Engineer: The target is the dual-action ribosomal maturation protein DarP, from Gammaproteobacteria.

Target sequence: MPDANDNNSPDPEQDLAPSKSAVKRQMLALQRLGESLLELNDKQLTQIPITDEQLLLALRETRQIRSNSARKRHLQLIGKLMRHIDPQPIERAIAAIHQGKQTNVDALHHLERLREDILAAGISGVELATARWPEADRQQLRQLVLQHQREIQRGKPPAASRKLFRYLRELQDFYGDAD

Starting minibinder sequence: DRVDYERAFEELRAEYERLLEEGLSSTERLRELQKRVFKYAVHFKRNEESATPGDFENYGRLATLFHLIKRELKRR

Computed backbone of the complex, before any changes:
């Protein structure tokens, strides 16, 4: 009986190469990454380690294009240019820009108030959080409310309150409408 | 248990690439993927005192993946 390495077992280097379909999916994802750079202003773009002058020019030109067909062609060009750079430093820099956005003092006070409203309402307070962030984990929220109630009954330090604020802050940082 | 953020990112990115190609029919699965990315990113933030430089690198990739998914869901 022939072994499993016949016909469709190319040499080891070929086996490590991504398939034609996987390459196509990777190119679309690279295009989306490049497109996300267009939402950054000039100051933010200086924080992205782009050294390729053609990519920098393409990004600048695309921002000024109003025609849908011309813009689509430029977005495809950006995607093509992205193939020749290492995306990892760009991904890291984008993350730093989004994580560095300052929640203003008023927003932090709203989160503190929301936490207090949730804890005061008991289990039904979970709905206050999920109304704002539908993706919030209801089970986690419920457990924090129940832990808070037990802490009050037993005179324990307010660990659940701290954990709840941290979770609300995490929801705001990722799911919030920070553009 | 210790999280291999590089493996996690590679798996989540591969799924993102597939769902992106599938278009609108994958929207609900894309939302579920975003929740998984969020959980990994939050886990990193909560444990960053013990994180390696490689973990920081892969966290940045996870956080950007979250943003790209958010942007894609907004487009749909």
């Amino acid at each position: 009986m022939p072994d499993a390495n016949d016909n469709n077992s190319p040499d080891p280097e070929q086996d490590l190469a991504p398939s034609k379909s996987a390459v196509k999916r990777q190119m679309l994802a690279l295009q989306r990454l490049g497109e996300s750079l267009l939402e950054l202003n000039d100051k933010q773009l200086t924080q992205i380690p782009i050294t390729d002058e053609q990519l920098l020019l393409a990004l600048r030109e695309t921002r000024q294009i109003r025609s849908n067909s011309a813009r689509k062609r430029h977005l495809q060009l950006i995607g093509k240019l992205m193939r020749h750079i290492d995306p990892q430093p760009i991904e890291r820099a984008i993350a730093a820009i989004h994580q560095g956005k300052q929640t203003n003092v008023d927003a932090l006070h709203h989160l503190e108030r929301l936490r207090e409203d949730i804890l005061a309402a008991g289990i039904s307070g979970v709905e206050l959080a999920t109304a704002r962030w539908p993706e919030a984990d209801r089970q986690q929220l419920r457990q924090l409310v129940l832990q808070h109630q037990r802490e009050i009954q037993r005179g324990k330090p307010p660990a659940a309150s701290r954990k709840l604020f941290r979770y609300l802050r995490e929801l705001q940082d990722f799911y919030g409408d920070a553009d | 248990d210790r999280v291999d953020y590089e493996r996690a990112f590679e798996e989540l990115r591969a799924e993102y690439e597939r769902l992106l190609e599938e278009g609108l029919s994958s929207t609900e699965r894309l939302r579920e993927l975003q929740k998984r990315v969020f959980k990994y990113a939050v886990h990193f933030k909560r444990n960053e005192e013990s994180a390696t430089p490689g973990d920081f690198e892969n966290y940045g990739r996870l956080a950007t993946l979250f943003h790209l998914i958010k942007r894609e869901l907004k487009r749909r």

Analyst: All structures and effects on binding discussed here are computed predictions, not measurements.

Engineer: What do the binder mutations E48P and A63V do?

Analyst: Predicted affinity is higher. In helix 3, alanine 63 only grazes the target's A95, whereas valine packs against A95, Q99 and F174, plausibly filling spare room. Position 48, in a loop, makes no lasting contact either way. Elsewhere, binder K45 gains a salt bridge to target D173, while binder Y16 and R61 lose packing. The mutations cannot be credited separately, and both enter the baseline.

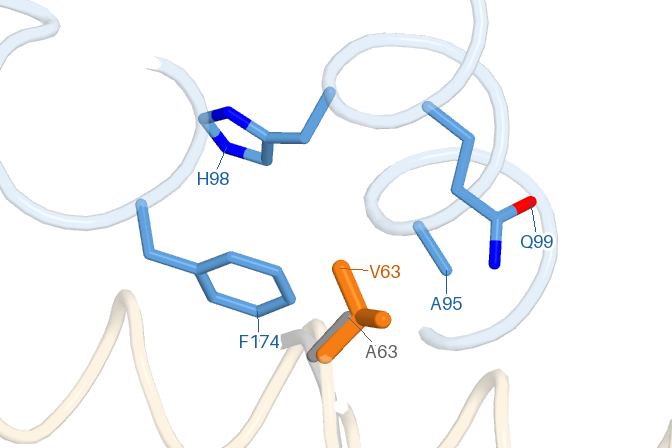
A63V beside target A95, H98, Q99 and F174, with the old side chain gray, the new one orange and target residues blue. Here and below, any dashes link polar atoms that lie close in one sampled model; the discussion ignores those that don't recur across predictions.

Engineer: How about E21S with V63L?

Analyst: Predicted affinity is much lower. Serine in helix 1 gives up E21's salt bridge and packing with target R25. Leucine at 63 keeps target F174 but loses A95 and Q99, so the longer side chain may fit less well than valine. The baseline stands.

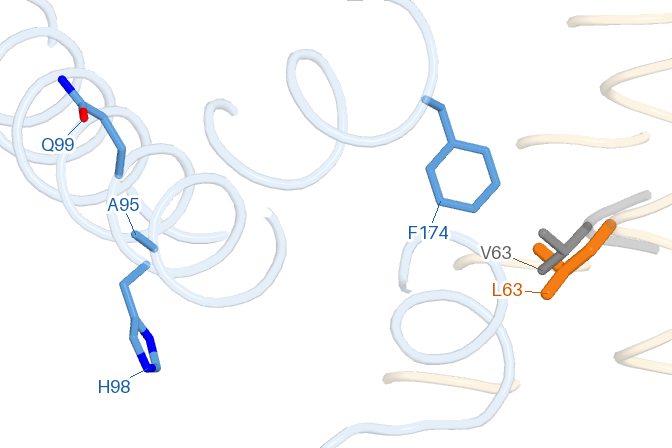
V63L with target A95, H98, Q99 and F174.

Engineer: And R61F with E72S, both in helix 3?

Analyst: They are predicted to destabilize the complex severely, and no reliable binding arrangement emerges. In the baseline, R61 just brushes target Q88, while E72 forms a salt bridge with target R32. Serine cannot supply that charge, a possible cause, though phenylalanine may also contribute.

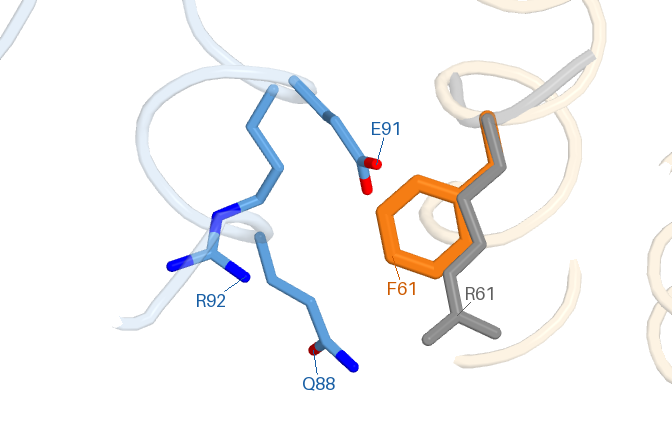
R61F, overlaid on the baseline pose, near target Q88, E91 and R92.

Engineer: What if the candidate carries R71L and E72Q?

Analyst: Predicted affinity falls sharply. Baseline R71 lies against target S36 and forms salt bridges with E35 and E39, while E72 pairs with target R32. Neither neutral replacement holds a contact, the binder shifts, and helix 1 loses packing on target R25, Q26 and L28. These complementary charges probably help position the binder.

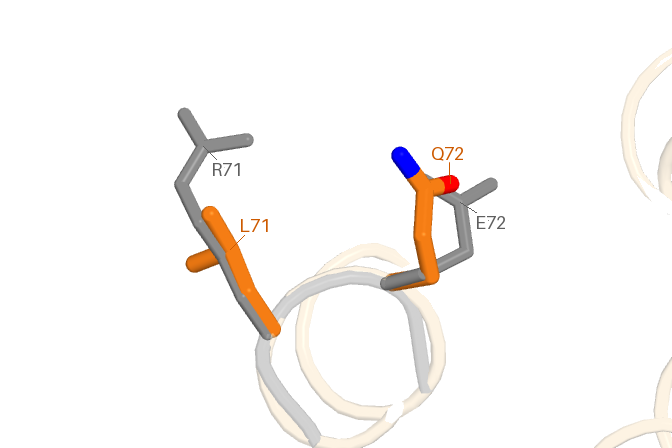
R71L and E72Q, with the old binder overlaid on the new pose and no target residue near enough to draw.

Engineer: Where does R61M with F66L lead?

Analyst: To far lower predicted affinity, without a dependable pose. F66 in helix 3 normally packs against target F174 and Y175, and leucine may be a poor substitute for a ring among those aromatics. R61 has little contact to lose, but its share of the effect is unresolved.

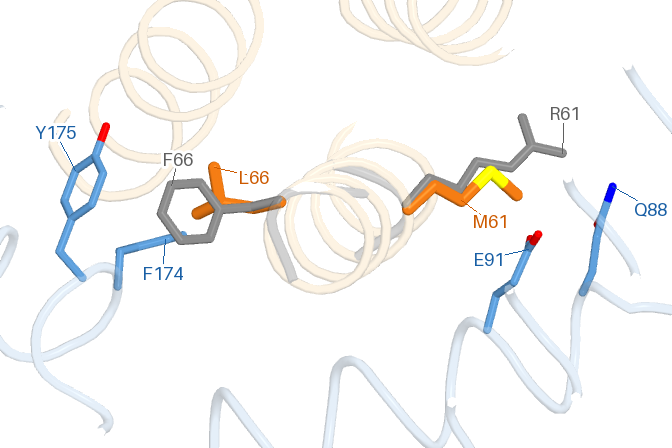
F66L and R61M, overlaid on the baseline pose, with target Q88, E91, F174 and Y175.

Engineer: What happens with S50A and H67K?

Analyst: The pair is predicted to destabilize the complex greatly, leaving its geometry uncertain. Loop residue S50 has no persistent target contact, whereas H67 in helix 3 rests against target H98. Trading that compact ring for a flexible, charged lysine seems the likelier cause.

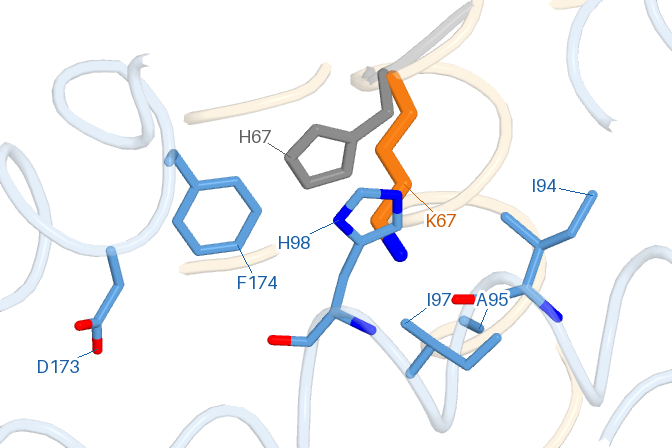
H67K, overlaid on the baseline pose, among target I94, A95, I97, H98, D173 and F174.

Engineer: How does E21Y with T64Q compare?

Analyst: Predicted affinity is lower. Tyrosine loses E21's salt bridge to target R25. T64 in helix 3 packs on target E91 and I94 and hydrogen-bonds to the backbone of E91 and A95. Glutamine instead meets target P49, I50 and T51 as the binder moves. Threonine's short reach may suit the original site better.

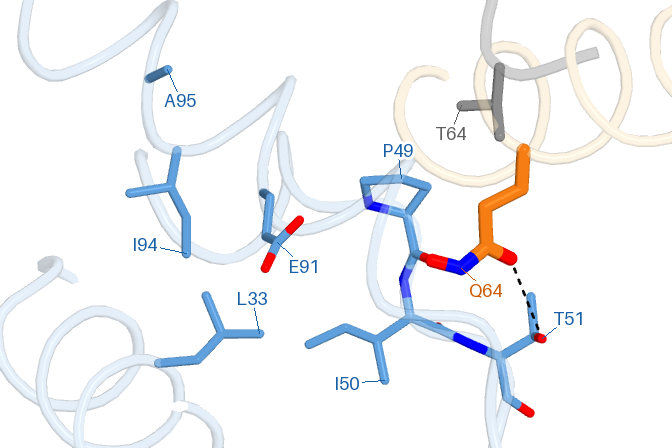
T64Q with target L33, P49, I50, T51, E91, I94 and A95.

Engineer: What about R18Y and L20W in helix 1?

Analyst: Predicted affinity drops a long way. R18 packs on target R25, and L20 sits against target L28, A29 and R32. Neither aromatic replacement keeps a stable contact, the pose changes, and binder E21 loses its salt bridge too. Tryptophan may be too bulky for the leucine's place.

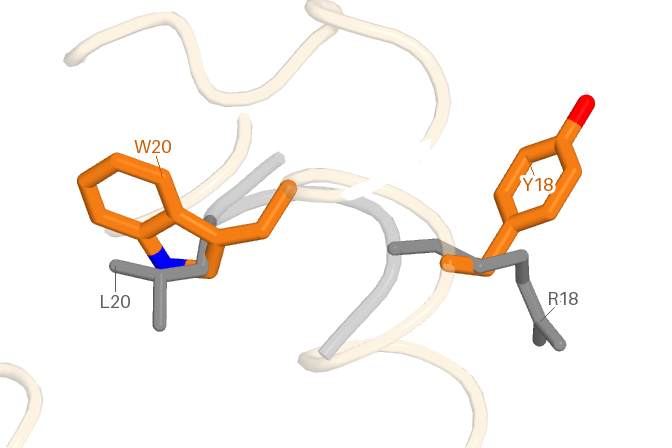
L20W and R18Y, with the old binder overlaid on the new pose and no target residue within drawing range.

Engineer: What is the effect of K35R with Y59S?

Analyst: They are predicted to destabilize the complex. In helix 2, K35 packs on target E135, and arginine makes a salt bridge there. In helix 3, however, serine loses Y59's packing against target Q99, which may outweigh the new charge pair.

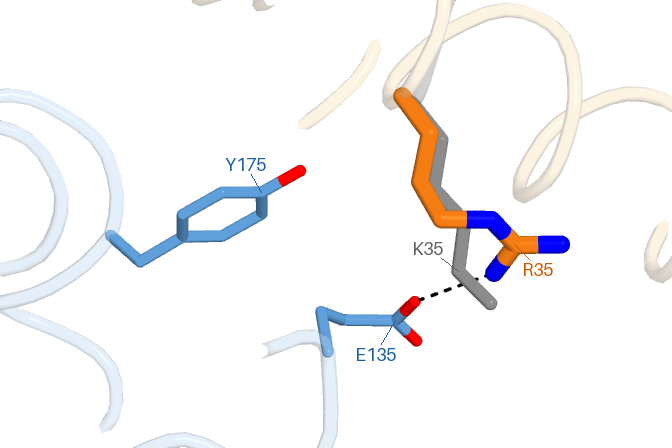
K35R near target E135 and Y175.

Engineer: And K35R paired with K74H?

Analyst: Again, predicted affinity is lower. This time arginine simply packs on target E135, as lysine does. K74 in helix 3 skims target A178 and D179, and histidine makes no regular contact. Such small differences do not readily explain the result.

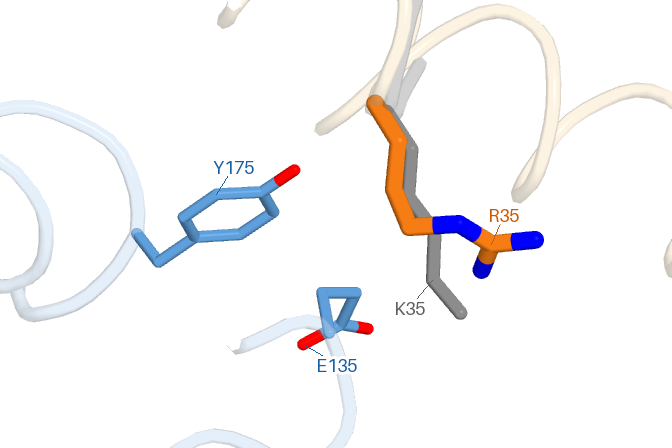
K35R alongside target E135 and Y175.

Engineer: Suppose K35R comes with R75M?

Analyst: Predicted affinity is far lower. Arginine 35 still packs on target E135. Methionine removes a positive charge from helix 3 near target R32, which might seem helpful, but it finds no steady partner, and binder Y59 loses target Q99. The contacts leave the size of the drop unexplained, and K35R's own effect remains unknown.

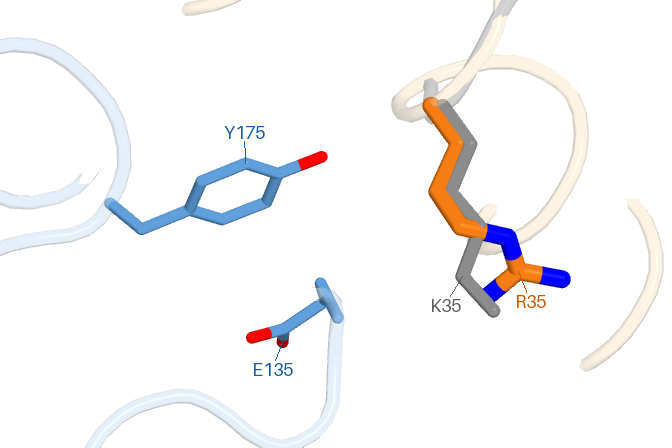
K35R shown with target E135 and Y175.

Engineer: How do K45R and R61K fare?

Analyst: These mutations are predicted to destabilize the complex. Arginine 45 in helix 2 keeps the salt bridge to target D173 and adds packing on F174, but sits near the target's positive K43. Lysine 61 loses the faint touch on target Q88. The binder shifts and helix 1 sheds contacts, so preserving charge does not guarantee the same fit.

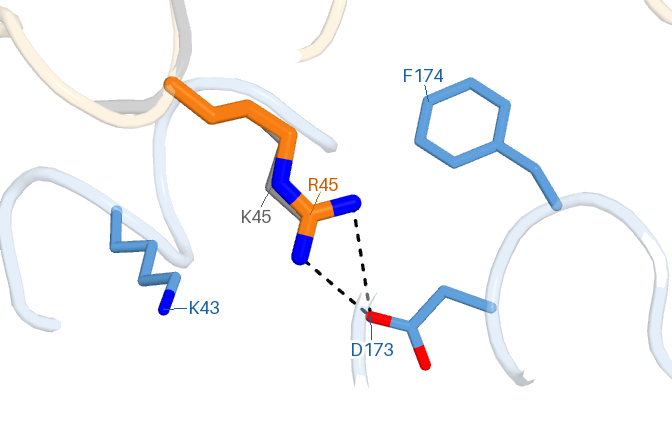
K45R, with the old binder overlaid on the new pose, near target K43, D173 and F174.

Engineer: What comes of F38Y with R71T?

Analyst: Lower predicted affinity. F38 in helix 2 nestles among target Y167, E170, L171, F174 and Y175, and tyrosine loses Y167 and L171, perhaps because its hydroxyl suits this largely hydrophobic patch poorly. Threonine 71 still touches target E39 but cannot form arginine's salt bridges. Either change could be responsible.

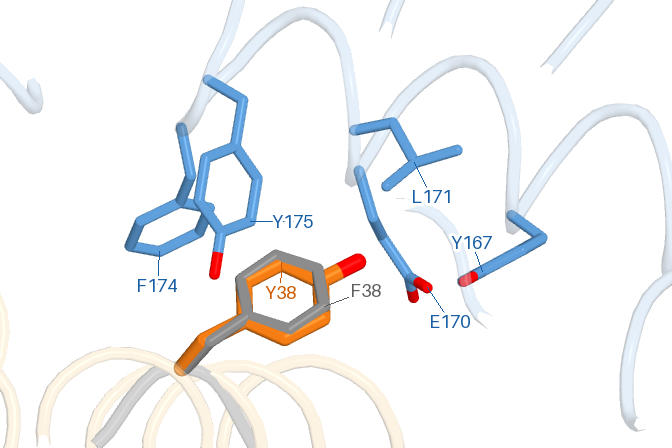
F38Y among target Y167, E170, L171, F174 and Y175.

Engineer: And a candidate with K35N and K70F?

Analyst: Its predicted affinity is below the baseline's. Asparagine trades packing on target E135 for a hydrogen bond to Y175. K70 in helix 3 hydrogen-bonds to the backbone of target F174 and D177, which a phenylalanine side chain cannot do. Binder R71 also loses its salt bridge to target E35. Those polar losses may account for the decline.

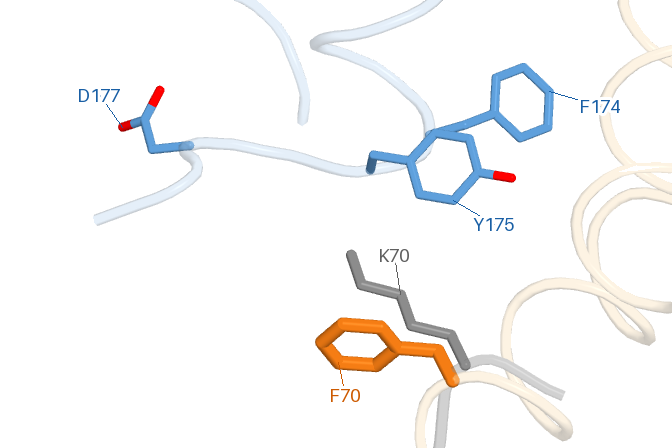
K70F near target F174, Y175 and D177.

Engineer: What about K45S and R46M in helix 2?

Analyst: They are predicted to stabilize the complex. Serine exchanges the salt bridge to target D173 for a hydrogen bond and packing with E170. R46 pairs with target E170 but also lies against the like-charged R166. Methionine instead packs on target Q140, K163 and Y167, with a backbone hydrogen bond to R166. Binder N47 and P48 now reach target K163 and R166 respectively, though binder V63 and K70 lose contacts with F174. Less repulsion and closer packing probably help, and both mutations join the baseline.

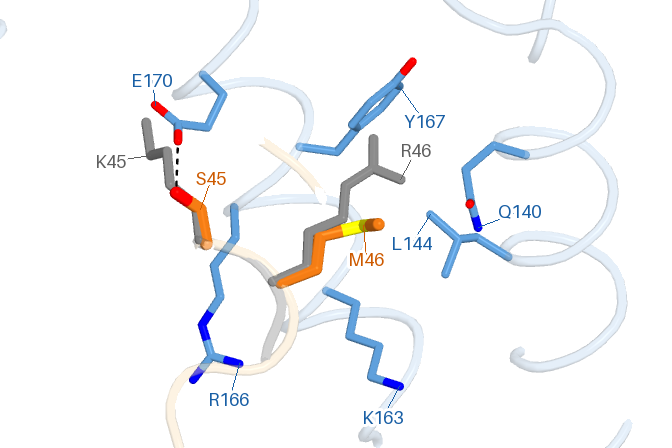
R46M and K45S, with the old binder overlaid on the new pose, and target Q140, L144, K163, R166, Y167 and E170.

Engineer: From that baseline, what do R18E and A41I do?

Analyst: Predicted affinity goes down. Glutamate 18 still packs on target R25 but forms no salt bridge, and isoleucine 41 in helix 2 touches target F174, as alanine does. Binder V42 loses target E170, while other contacts appear. Crowding at 41 is possible, but the contacts give no clear explanation.

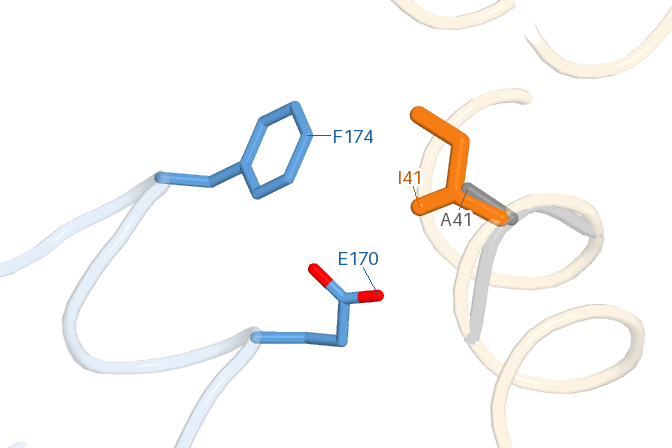
A41I beside target E170 and F174.

Engineer: How about E10R with G60A?

Analyst: Predicted affinity is essentially unchanged. Position 10 in helix 1 has no sustained target contact with either residue. In helix 3, glycine 60 grazes target A95 and Q99, and alanine only A95. A new salt bridge from binder R13 to target E91 brings no evident benefit, so the baseline stays.

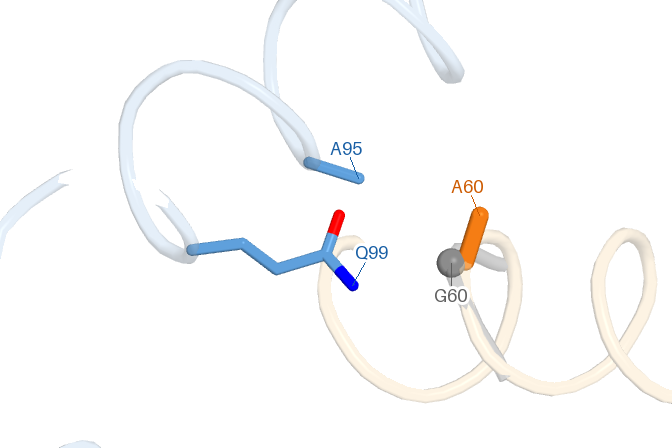
G60A near target A95 and Q99.

Engineer: And A41V with F66M?

Analyst: That combination is predicted to destabilize the complex. Valine loses A41's packing on target F174 and only brushes E170. Methionine 66 keeps target F174 but loses Y175. Binder Q34 and K70 gain contacts with F174, while binder H67 loses its hydrogen bond to target H98. As with leucine, a side chain without a ring may fit position 66 less well.

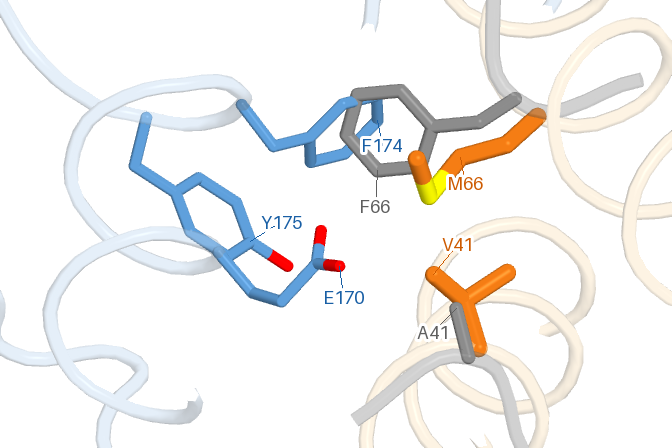
F66M and A41V with target E170, F174 and Y175.

Engineer: Which design comes out best overall?

Analyst: The one carrying K45S, R46M, E48P and A63V, which has higher predicted affinity than the start and a confidently modelled interface.

Final sequence: DRVDYERAFEELRAEYERLLEEGLSSTERLRELQKRVFKYAVHFSMNPESATPGDFENYGRLVTLFHLIKRELKRR

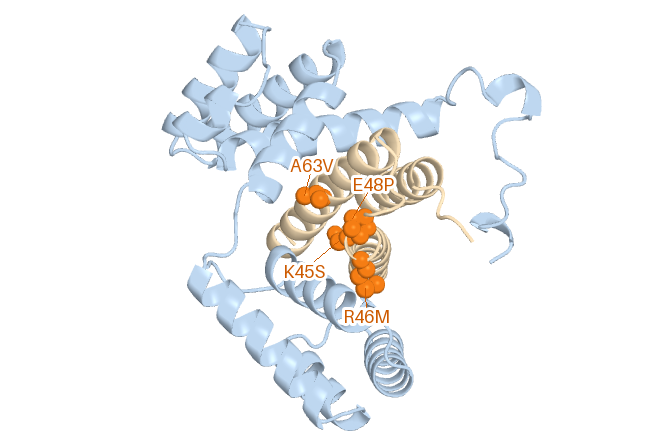
The final complex, with the target pale blue, the binder pale orange and side chains that differ from the start as orange spheres.

Engineer: So what does this target want from a binder?

Analyst: Since the mutations come in pairs, preferences at single positions are inferences. The predictions favor phenylalanines at binder positions 38 and 66 against the target's F174 and Y175, with a small alanine at 41. They favor serine at 45 and methionine at 46, near target E170 and Y167. Along helix 3, they favor Y59 and V63 against target Q99, T64 against the backbone of E91 and A95, and H67 against H98. Helix 1 contributes L20, packed on target L28, A29 and R32. Complementary charges complete the interface, with binder E21 facing target R25, R71 facing E35 and E39, and E72 facing R32.

The predictions argue against neutralizing those charges, replacing the phenylalanines, or adding bulk at 20, 41 or 64, or beyond valine at 63. Even lightly engaged residues such as R61 and R75 deserve caution, since every candidate that changes them has lower predicted affinity.